Q: The target is a PqqD family protein from an Alphaproteobacteria bacterium, and the binder is a nanobody.
Target sequence: MALLRRNPDMTVTTLEDGTFVVDPSTQAIFYLDTLAGGVWTALAEPMSAADLEALLLDAFPDRPRDTIIADLTALLRSMTERGLLLTSSD
Starting nanobody: EVQLQASGGGFVQPGGSLRLSCAASGSTFGDFLVGWFRQAPGKEREFVSAIRWRGGDTSYYADSVKGRFTISRDNSKNTVYLQMNSLRAEDTATYYCAPIDINGAGGIYLYWGQGTQVTVSS

This is the structural model for those sequences.
């Protein structure tokens, strides 16, 4: 089962009003919105995509479930493609 | 891809004001933040302020400038402004503007262009 985890090389800068992540190898700067910030927080420990989905559906009960699922699917793809998240088989 | 150009720096006395401009060109229809950063000689580049380029006017400030600096945008002119009031000697730096990728979805790769010098001295 594949697990998702934070890329440990990323530098997180938390400002009062937001969360920014810096890739020191490329100097790219990323802003994490509410859902992405939730994903980042949940991945303090590695999780499968299925477990992460279940956690976020529970954490955001006032948001439409189909919207969370679609947004999370796209978000995990982009975050993994940009190296913010890593995958592992374990 | 979006291109950002900072301008409007100058010399000012402590307590004075300046307004910096960040002009956007190229791919200006995307969803990203425009951030202001500054670097003084011998110091690391640091975050100053950011604003979302499209959609709502969500803005962010470093603690050191909160209450003194105001970021704004005018999309009819493809420009972001940084209004700097109550300037102090420690605000002296080269100021840069740069795009910030939202959630990694924008495909934005950071590059630092020419900055604009702000010097606060009596």
């Amino acid at each position: 089962m594949a697990l998702l985890r934070r890329n440990p090389d990323m530098t997180v800068t938390t400002l009062e009003d937001g969360t920014f992540v810096v890739d020191p190898s490329t100097q790219a700067i990323f802003y994490l919105d509410t859902l992405a910030g939730g994903v980042w927080t949940a991945l303090a420990e590695p999780m499968s995509a299925a477990d992460l989905e279940a956690l976020l559906l529970d954490a955001f009960p006032d948001r439409p479930r189909d919207t969370i699922i679609a947004d999370l699917t796209a978000l995990l793809r982009s975050m993994t493609e940009r190296g913010l998240l890593l995958t592992s088989s374990d | 891809e979006v291109q950002l150009q900072a301008s409007g720096g100058g010399f000012v006395q402590p307590g004075g004001s300046l307004r910096l401009s960040c002009a956007a060109s190229g791919s200006t229809f995307g969803d990203f933040l425009v951030g202001w950063f500054r670097q003084a000689p011998g110091k690391e580049r640091e975050f100053v302020s950011a604003i979302r380029w499209r959609g709502g006017d969500t803005s962010y400030y470093a603690d050191s400038v909160k209450g003194r600096f105001t970021i704004s945008r005018d999309n009819s002119k493809n420009t972001v402004y940084l209004q700097m009031n109550s300037l102090r000697a420690e605000d002296t730096a080269t100021y840069y503007c740069a795009p910030i990728d939202i959630n990694g979805a924008g495909g934005i790769y950071l590059y630092w262009g020419q900055g604009t010098q702000v010097t606060v001295s009596s």
Everything said here about structure or binding is a computed prediction from a model's view of the interface, not a laboratory measurement.

Q: Counting residues straight along each chain, the first mutant is I100Y/N103P, both in CDR3. In the starting design, I100 packs on the target's F20, I29, F30 and Y31. N103 pairs backbone to backbone with Y31, its side chain hydrogen-bonds to D33, it lies against A36 and L75, and its own backbone bonds to S78. What happens?

A: Predicted binding is sharply reduced, and the starting design stays the incumbent. The model can't place this mutant reliably, so there are no new contacts to read. One likely factor is that proline can't replace the polar side chain that N103 offers D33, though the pair doesn't show which replacement does the harm.

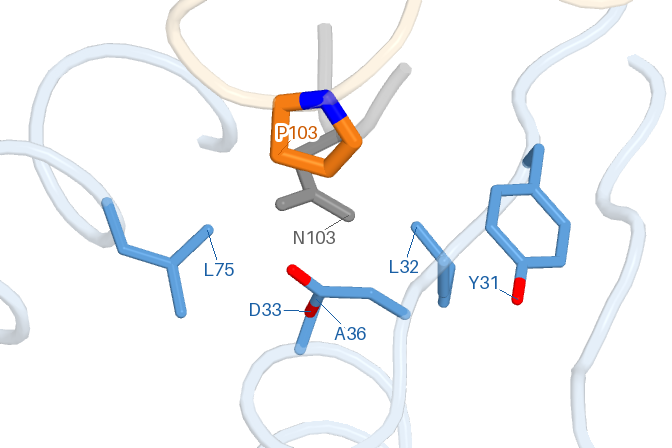
N103P up close, with the old side chain gray, the new one orange and the target's Y31, L32, D33, A36 and L75 blue. Dashes in these pictures mark polar contacts in a single prediction; the text counts only contacts that most of the models share.

Q: Next is L33K/Y109I. L33, in CDR1, packs on the target's F20 and Y31. Y109, in CDR3, only grazes R82.

A: This mutant is much less likely to bind, by the model, and the incumbent stays. Again no dependable pose emerges. Lysine would set a positive charge against the two aromatic rings that leucine covers, which probably suits them poorly. The part played by Y109I is unknown.

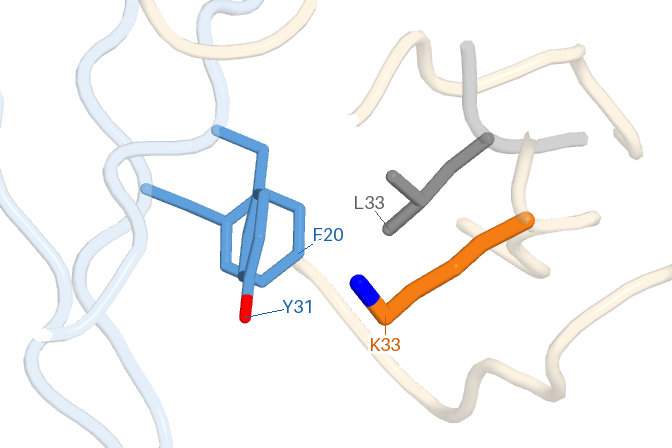
L33K up close, with the target's F20 and Y31.

Q: What about S59R/G104Y? S59, in CDR2, brushes the target's D17. G104, in CDR3, lightly touches F30, S78, R82 and L84.

A: It underperforms the incumbent badly in silico, so it is dropped. R59 finds no steady partner. Y104 gains plenty: it packs on F30, Y31, L32, L75, S78 and L84, and its side chain hydrogen-bonds to Y31's backbone. Elsewhere, though, D101 loses its salt bridge with R82, N103 loses its backbone pairing with Y31, and Y60 leaves G18. Perhaps the bulky tyrosine finds room only by disturbing its neighbors.

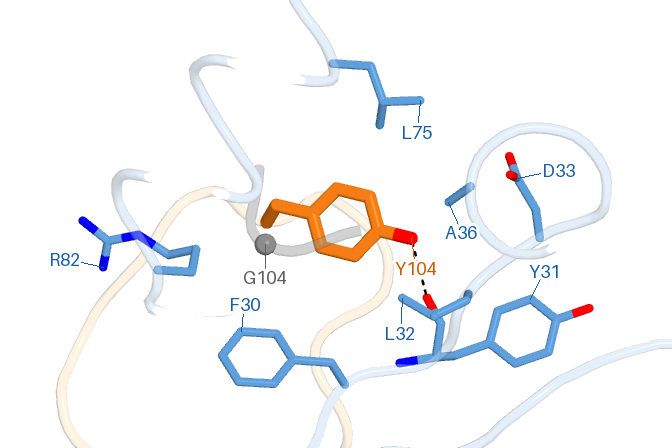
G104Y up close, with the target's F30, Y31, L32, D33, A36, L75 and R82.

Q: Now I102P/G104L, still on the starting design. I102, in CDR3, packs on the target's Y31, and G104 makes the light touches just described.

A: Predicted binding is improved, and this mutant becomes the incumbent. L104 packs on F30, S78 and R82, while P102 merely skims Y31. F47 now reaches T13, A50 reaches F20, and L110 pairs its backbone with Q27. The costs are D101's salt bridge with R82 and two of N103's hydrogen bonds, to the backbones of Y31 and D33. Leucine's greasy side chain plausibly suits F30 better than bare glycine, but the two replacements can't be credited separately.

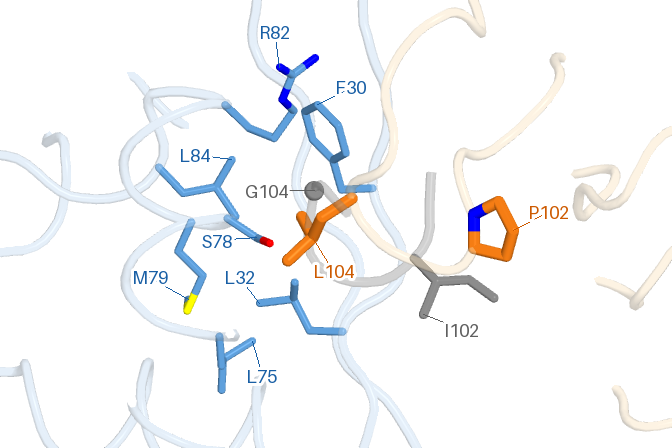
G104L and I102P up close, with the target's F30, L32, L75, S78, M79, R82 and L84.

Q: On that new incumbent, try D101S/P102Y. D101, in CDR3, pairs backbone to backbone with the target's I29 and Y31 and packs on F30. P102 just skims Y31.

A: The calculation strongly disfavors it, and the incumbent holds. The binder can't be positioned with confidence. Tyrosine is far bulkier than the proline it replaces and may crowd Y31, but D101S could matter as much.

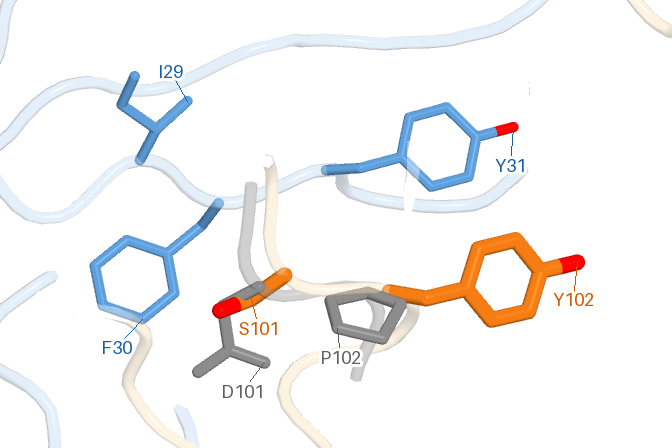
D101S and P102Y up close, with the target's I29, F30 and Y31.

Q: And I100F/D101G? I100 packs on the target's F20, I29, F30 and Y31, and D101 makes the contacts just given.

A: This is predicted to be strongly deleterious, and the incumbent remains. No trustworthy contacts survive for either residue. Glycine has no side chain to lay against F30, which may be part of the problem, while the effect of F100 can't be separated out.

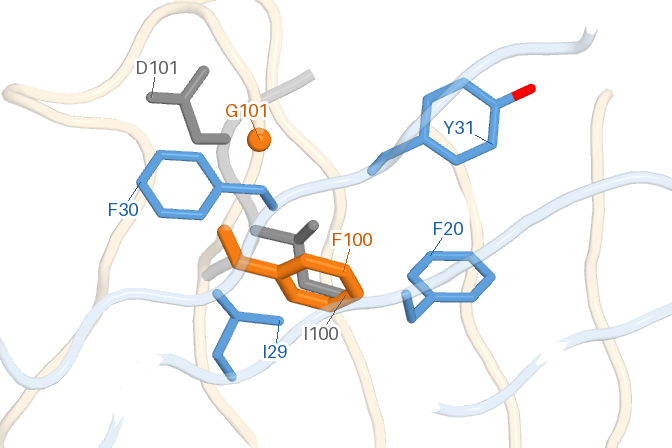
I100F and D101G, laid onto the earlier design's pose, with the target's F20, I29, F30 and Y31.

Q: Consider P99D/D101S. P99 sits early in CDR3 and lightly meets the target's I29. D101 is as before.

A: Predicted binding falls steeply, so nothing is carried forward. The model loses its grip on the pose here too. D99 would bring a negative charge close to nonpolar I29, a probable mismatch, but D101S shares the suspicion.

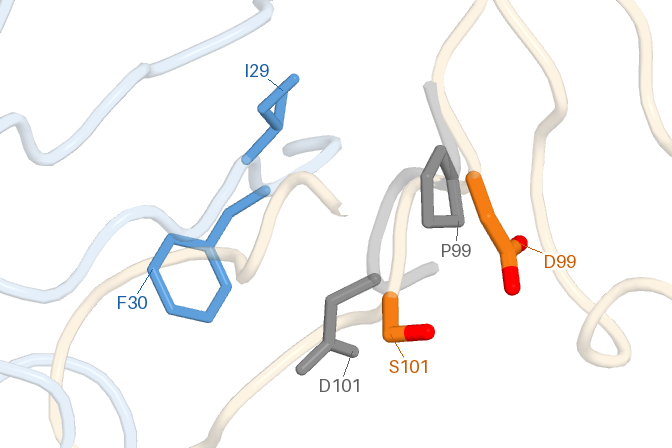
D101S and P99D, laid onto the earlier design's pose, with the target's I29 and F30.

Q: Suppose D101 becomes a larger nonpolar residue, in D101M/G106S. G106, in CDR3, has only a slight contact with the target's R82.

A: It is far less likely to bind, by the model, and the incumbent stands. There is no reliable pose to inspect. Methionine might have been expected to pack on F30, so the contacts don't explain this result.

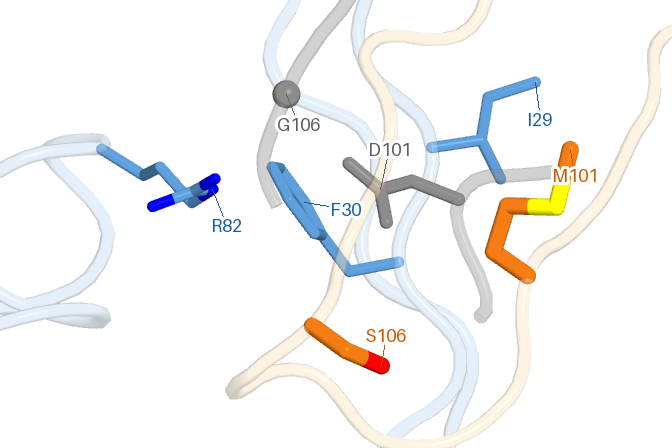
D101M and G106S up close, with the target's I29, F30 and R82.

Q: Next, G106D/L110Q. G106 is still close to the target's R82. L110, near the end of CDR3, pairs its backbone with Q27 and packs on Q27 and I29.

A: This mutant underperforms by a wide margin in silico, leaving the incumbent unchanged. Its placement is too uncertain to give contacts. Glutamine is more polar than leucine and probably a poorer neighbor for I29. D106 might have been expected to attract positively charged R82, yet the pair shows no sign of benefit.

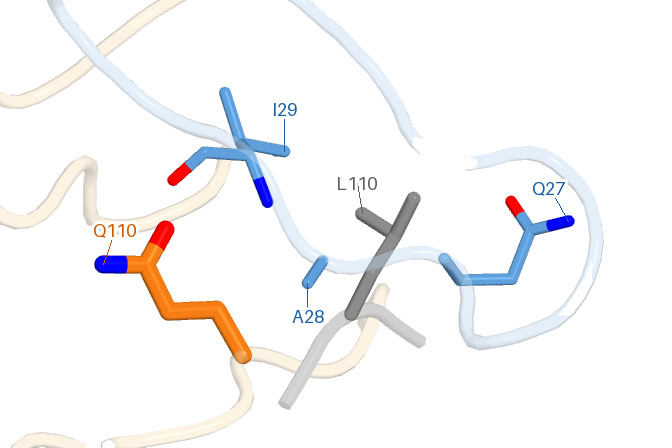
L110Q up close, with the target's Q27, A28 and I29.

Q: What does L104T/Y109Q do? L104 packs on the target's F30, S78 and R82, and Y109 now glances against Q27.

A: Predicted binding drops heavily, and the incumbent is kept. Neither new residue has a dependable position. Threonine is smaller and more polar than leucine, so it probably covers F30 less well, though Y109Q may contribute.

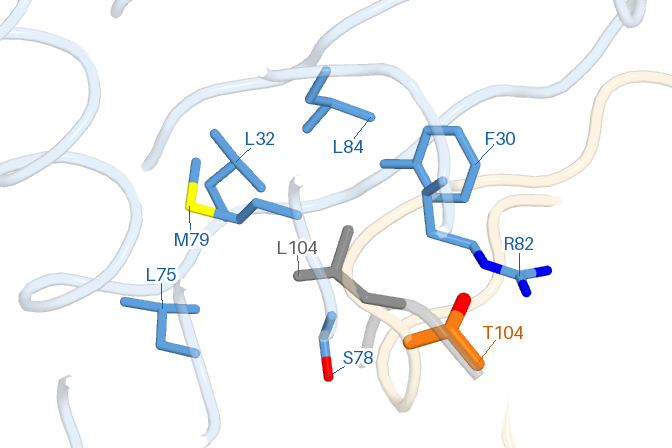
L104T, laid onto the earlier design's pose, with the target's F30, L32, L75, S78, M79, R82 and L84.

Q: Then I100F/L110Q, which touches both the four-residue patch under I100 (the target's F20, I29, F30 and Y31) and L110's place beside Q27 and I29?

A: The calculation disfavors it strongly, and the incumbent survives. Once more the pose is not credible. Phenylalanine is bulkier than isoleucine and may not fit that patch, but both replacements have now appeared only in failing pairs.

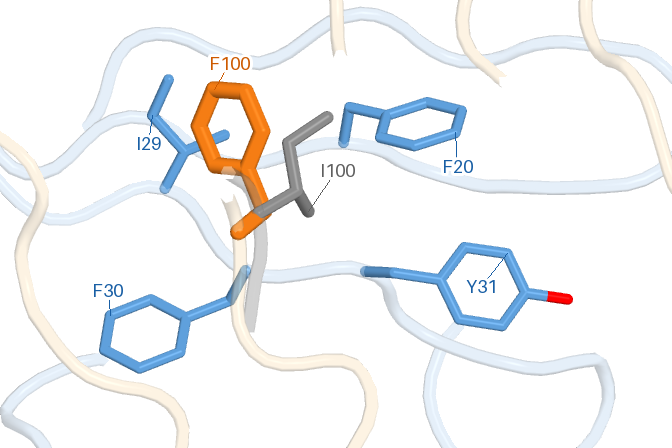
I100F, laid onto the earlier design's pose, with the target's F20, I29, F30 and Y31.

Q: How about G106N/L110A, with G106 touching the target's R82 and L110 on Q27 and I29?

A: Predicted binding is reduced, though not as drastically, and the incumbent stays. Here the pose holds. A110 keeps the backbone pairing with Q27 and still packs on Q27 and I29, N106 still just touches R82, and Y109 even gains T26. The contact list doesn't explain the loss; alanine's smaller side chain may simply bury less surface.

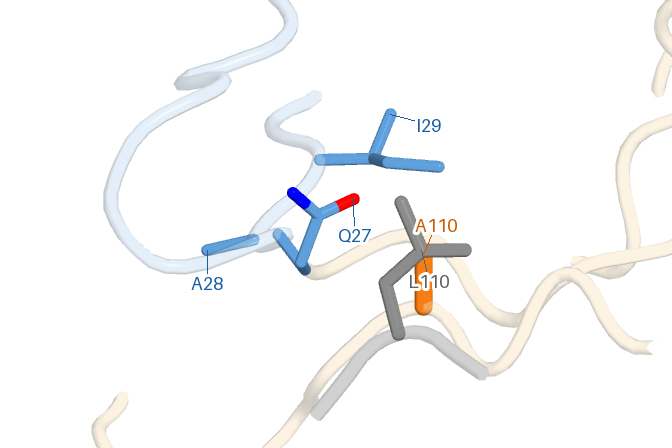
L110A up close, with the target's Q27, A28 and I29.

Q: Next comes L33M/A105S. L33 packs on the target's F20 and Y31, and A105, in CDR3, slightly touches R82.

A: This one is favored by the calculation and becomes the incumbent. M33 packs on the same F20 and Y31, so a nonpolar side chain is retained there. S105 now hydrogen-bonds to R82, but through its backbone rather than its hydroxyl. That new bond may help, though the pair leaves the credit unassigned.

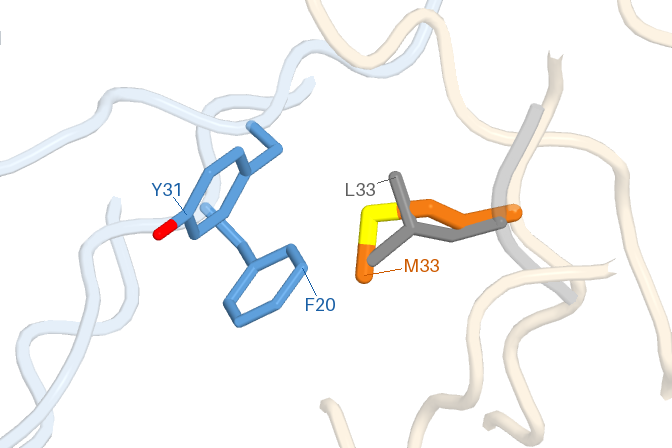
L33M up close, with the target's F20 and Y31.

Q: With M33 and S105 in place, what of L104D/G106S? L104 packs on the target's F30, S78 and R82, and G106 skirts R82.

A: It is predicted to be severely deleterious, and the incumbent holds. No firm pose is found. Aspartate might have been drawn to R82, but its charge is a likely poor match for F30. G106S remains a possible contributor.

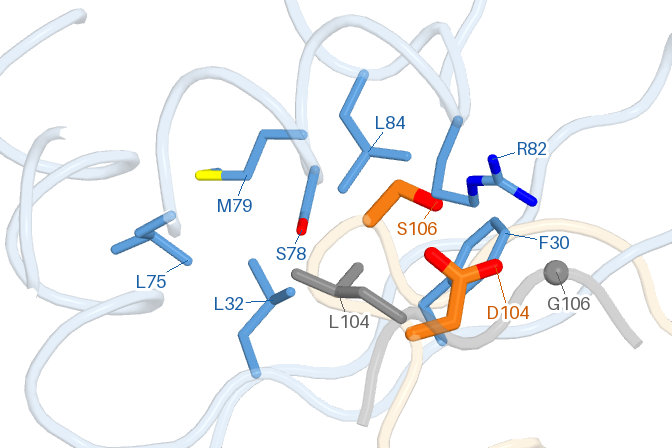
L104D and G106S, laid onto the earlier design's pose, with the target's F30, L32, L75, S78, M79, R82 and L84.

Q: D101E/L104V looks conservative. D101 still pairs with the target's I29 and Y31 and packs on F30, and L104 is as before.

A: Even so, the mutant is much less likely to bind, by the model, and it is set aside. The interface can't be resolved. Glutamate keeps the charge but is longer, and valine is shorter than leucine, so size may matter at one or both positions.

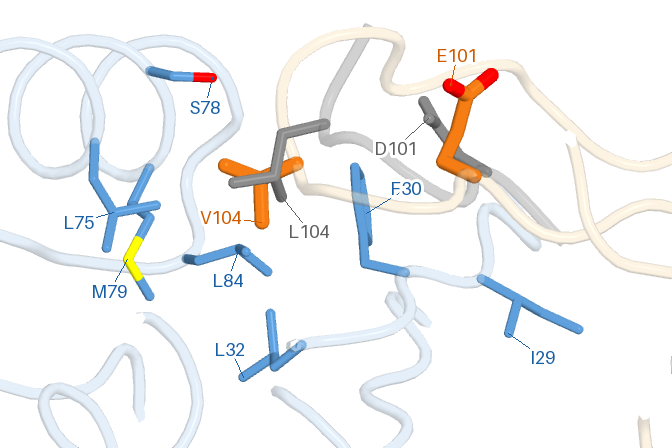
L104V and D101E up close, with the target's I29, F30, L32, L75, S78, M79 and L84.

Q: And D101V/L110I, with D101 and L110 each making the target contacts already described?

A: Predicted binding is again greatly reduced, and the incumbent remains. No usable contacts can be read. Valine removes D101's charge and polarity, a plausible cause, whereas isoleucine differs from leucine only in shape.

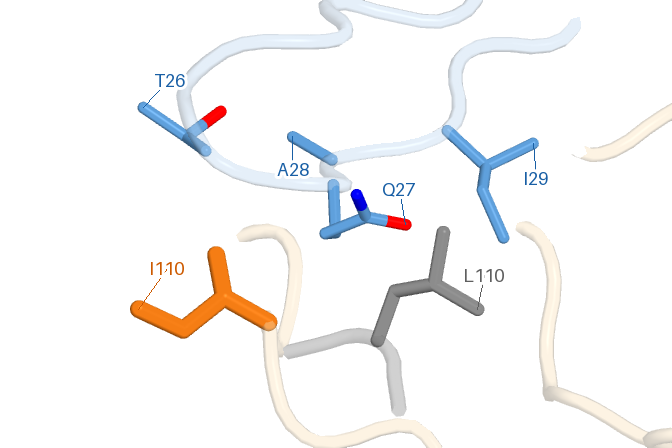
L110I up close, with the target's T26, Q27, A28 and I29.

Q: Try L104I/L110P. L104 packs on the target's F30, S78 and R82, and L110 pairs with Q27 and packs on Q27 and I29.

A: Predicted to be neutral: it roughly ties with the incumbent, which is therefore kept. I104 holds F30, S78 and R82 and adds M79 and L84. P110 still packs on Q27 and I29 but loses the backbone pairing, and S105 loses its bond to R82. Gains and losses may cancel.

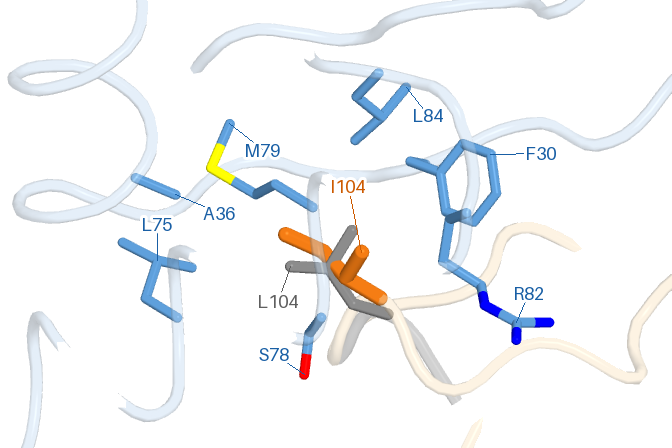
L104I up close, with the target's F30, A36, L75, S78, M79, R82 and L84.

Q: Finally for position 110, I100V/L110P, with L104 left alone. I100 packs on the target's F20, I29, F30 and Y31, and L110 is as before.

A: This mutant outperforms the incumbent in silico and replaces it. V100 keeps all four contacts despite being smaller. P110 packs on Q27 and A28, without the backbone pairing, and W112 now packs on Q27. Valine stays nonpolar, which probably suits this patch, but the gain belongs to the pair.

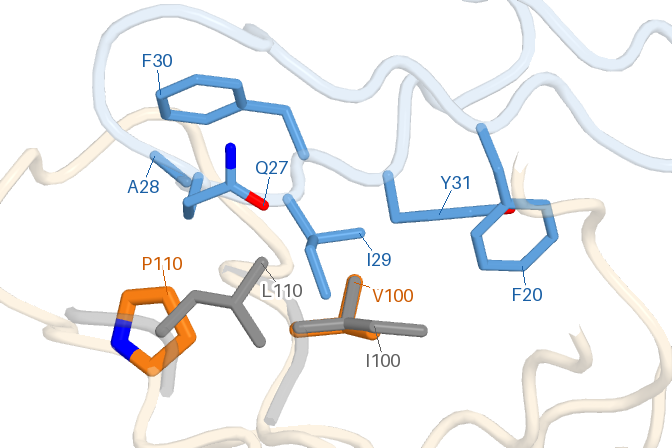
I100V and L110P up close, with the target's F20, Q27, A28, I29, F30 and Y31.

Q: Which design ends up best?

A: That last mutant, predicted to be far better than the starting design. It carries L33M, I100V, I102P, G104L, A105S and L110P.
Final design: EVQLQASGGGFVQPGGSLRLSCAASGSTFGDFMVGWFRQAPGKEREFVSAIRWRGGDTSYYADSVKGRFTISRDNSKNTVYLQMNSLRAEDTATYYCAPVDPNLSGGIYPYWGQGTQVTVSS

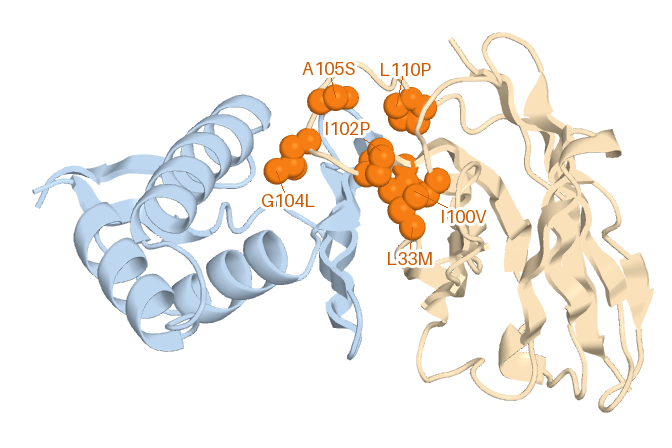
The whole final complex, target pale blue and binder pale orange, with the side chains that differ from the start as orange spheres.

Q: So what does this target want from a binder?

A: The predictions favor a nonpolar CDR3 surface over the target's F20, I29, F30 and Y31. At 100, isoleucine or valine serves, while tyrosine and phenylalanine appear only in failing pairs. At 104, leucine or isoleucine looks suitable beside F30, S78 and R82; valine, threonine, aspartate and tyrosine all sit in losing mutants.

Keep D101, whose backbone pairs with I29 and Y31. Five different substitutes fail there, though always alongside another edit. At 33, leucine or methionine covers F20 and Y31, and lysine is best avoided. At 110, proline is tolerated, while glutamine, alanine and isoleucine occur only in losing pairs. Leaving G106 as glycine is the cautious choice, for the same reason.

From the framework and CDR2, F37, F47, A50, Y60 and W112 add packing, and R45 hydrogen-bonds to Q27. None of these was varied, so their importance is inferred from contacts alone. More contacts don't guarantee a better prediction either, as Y104 shows.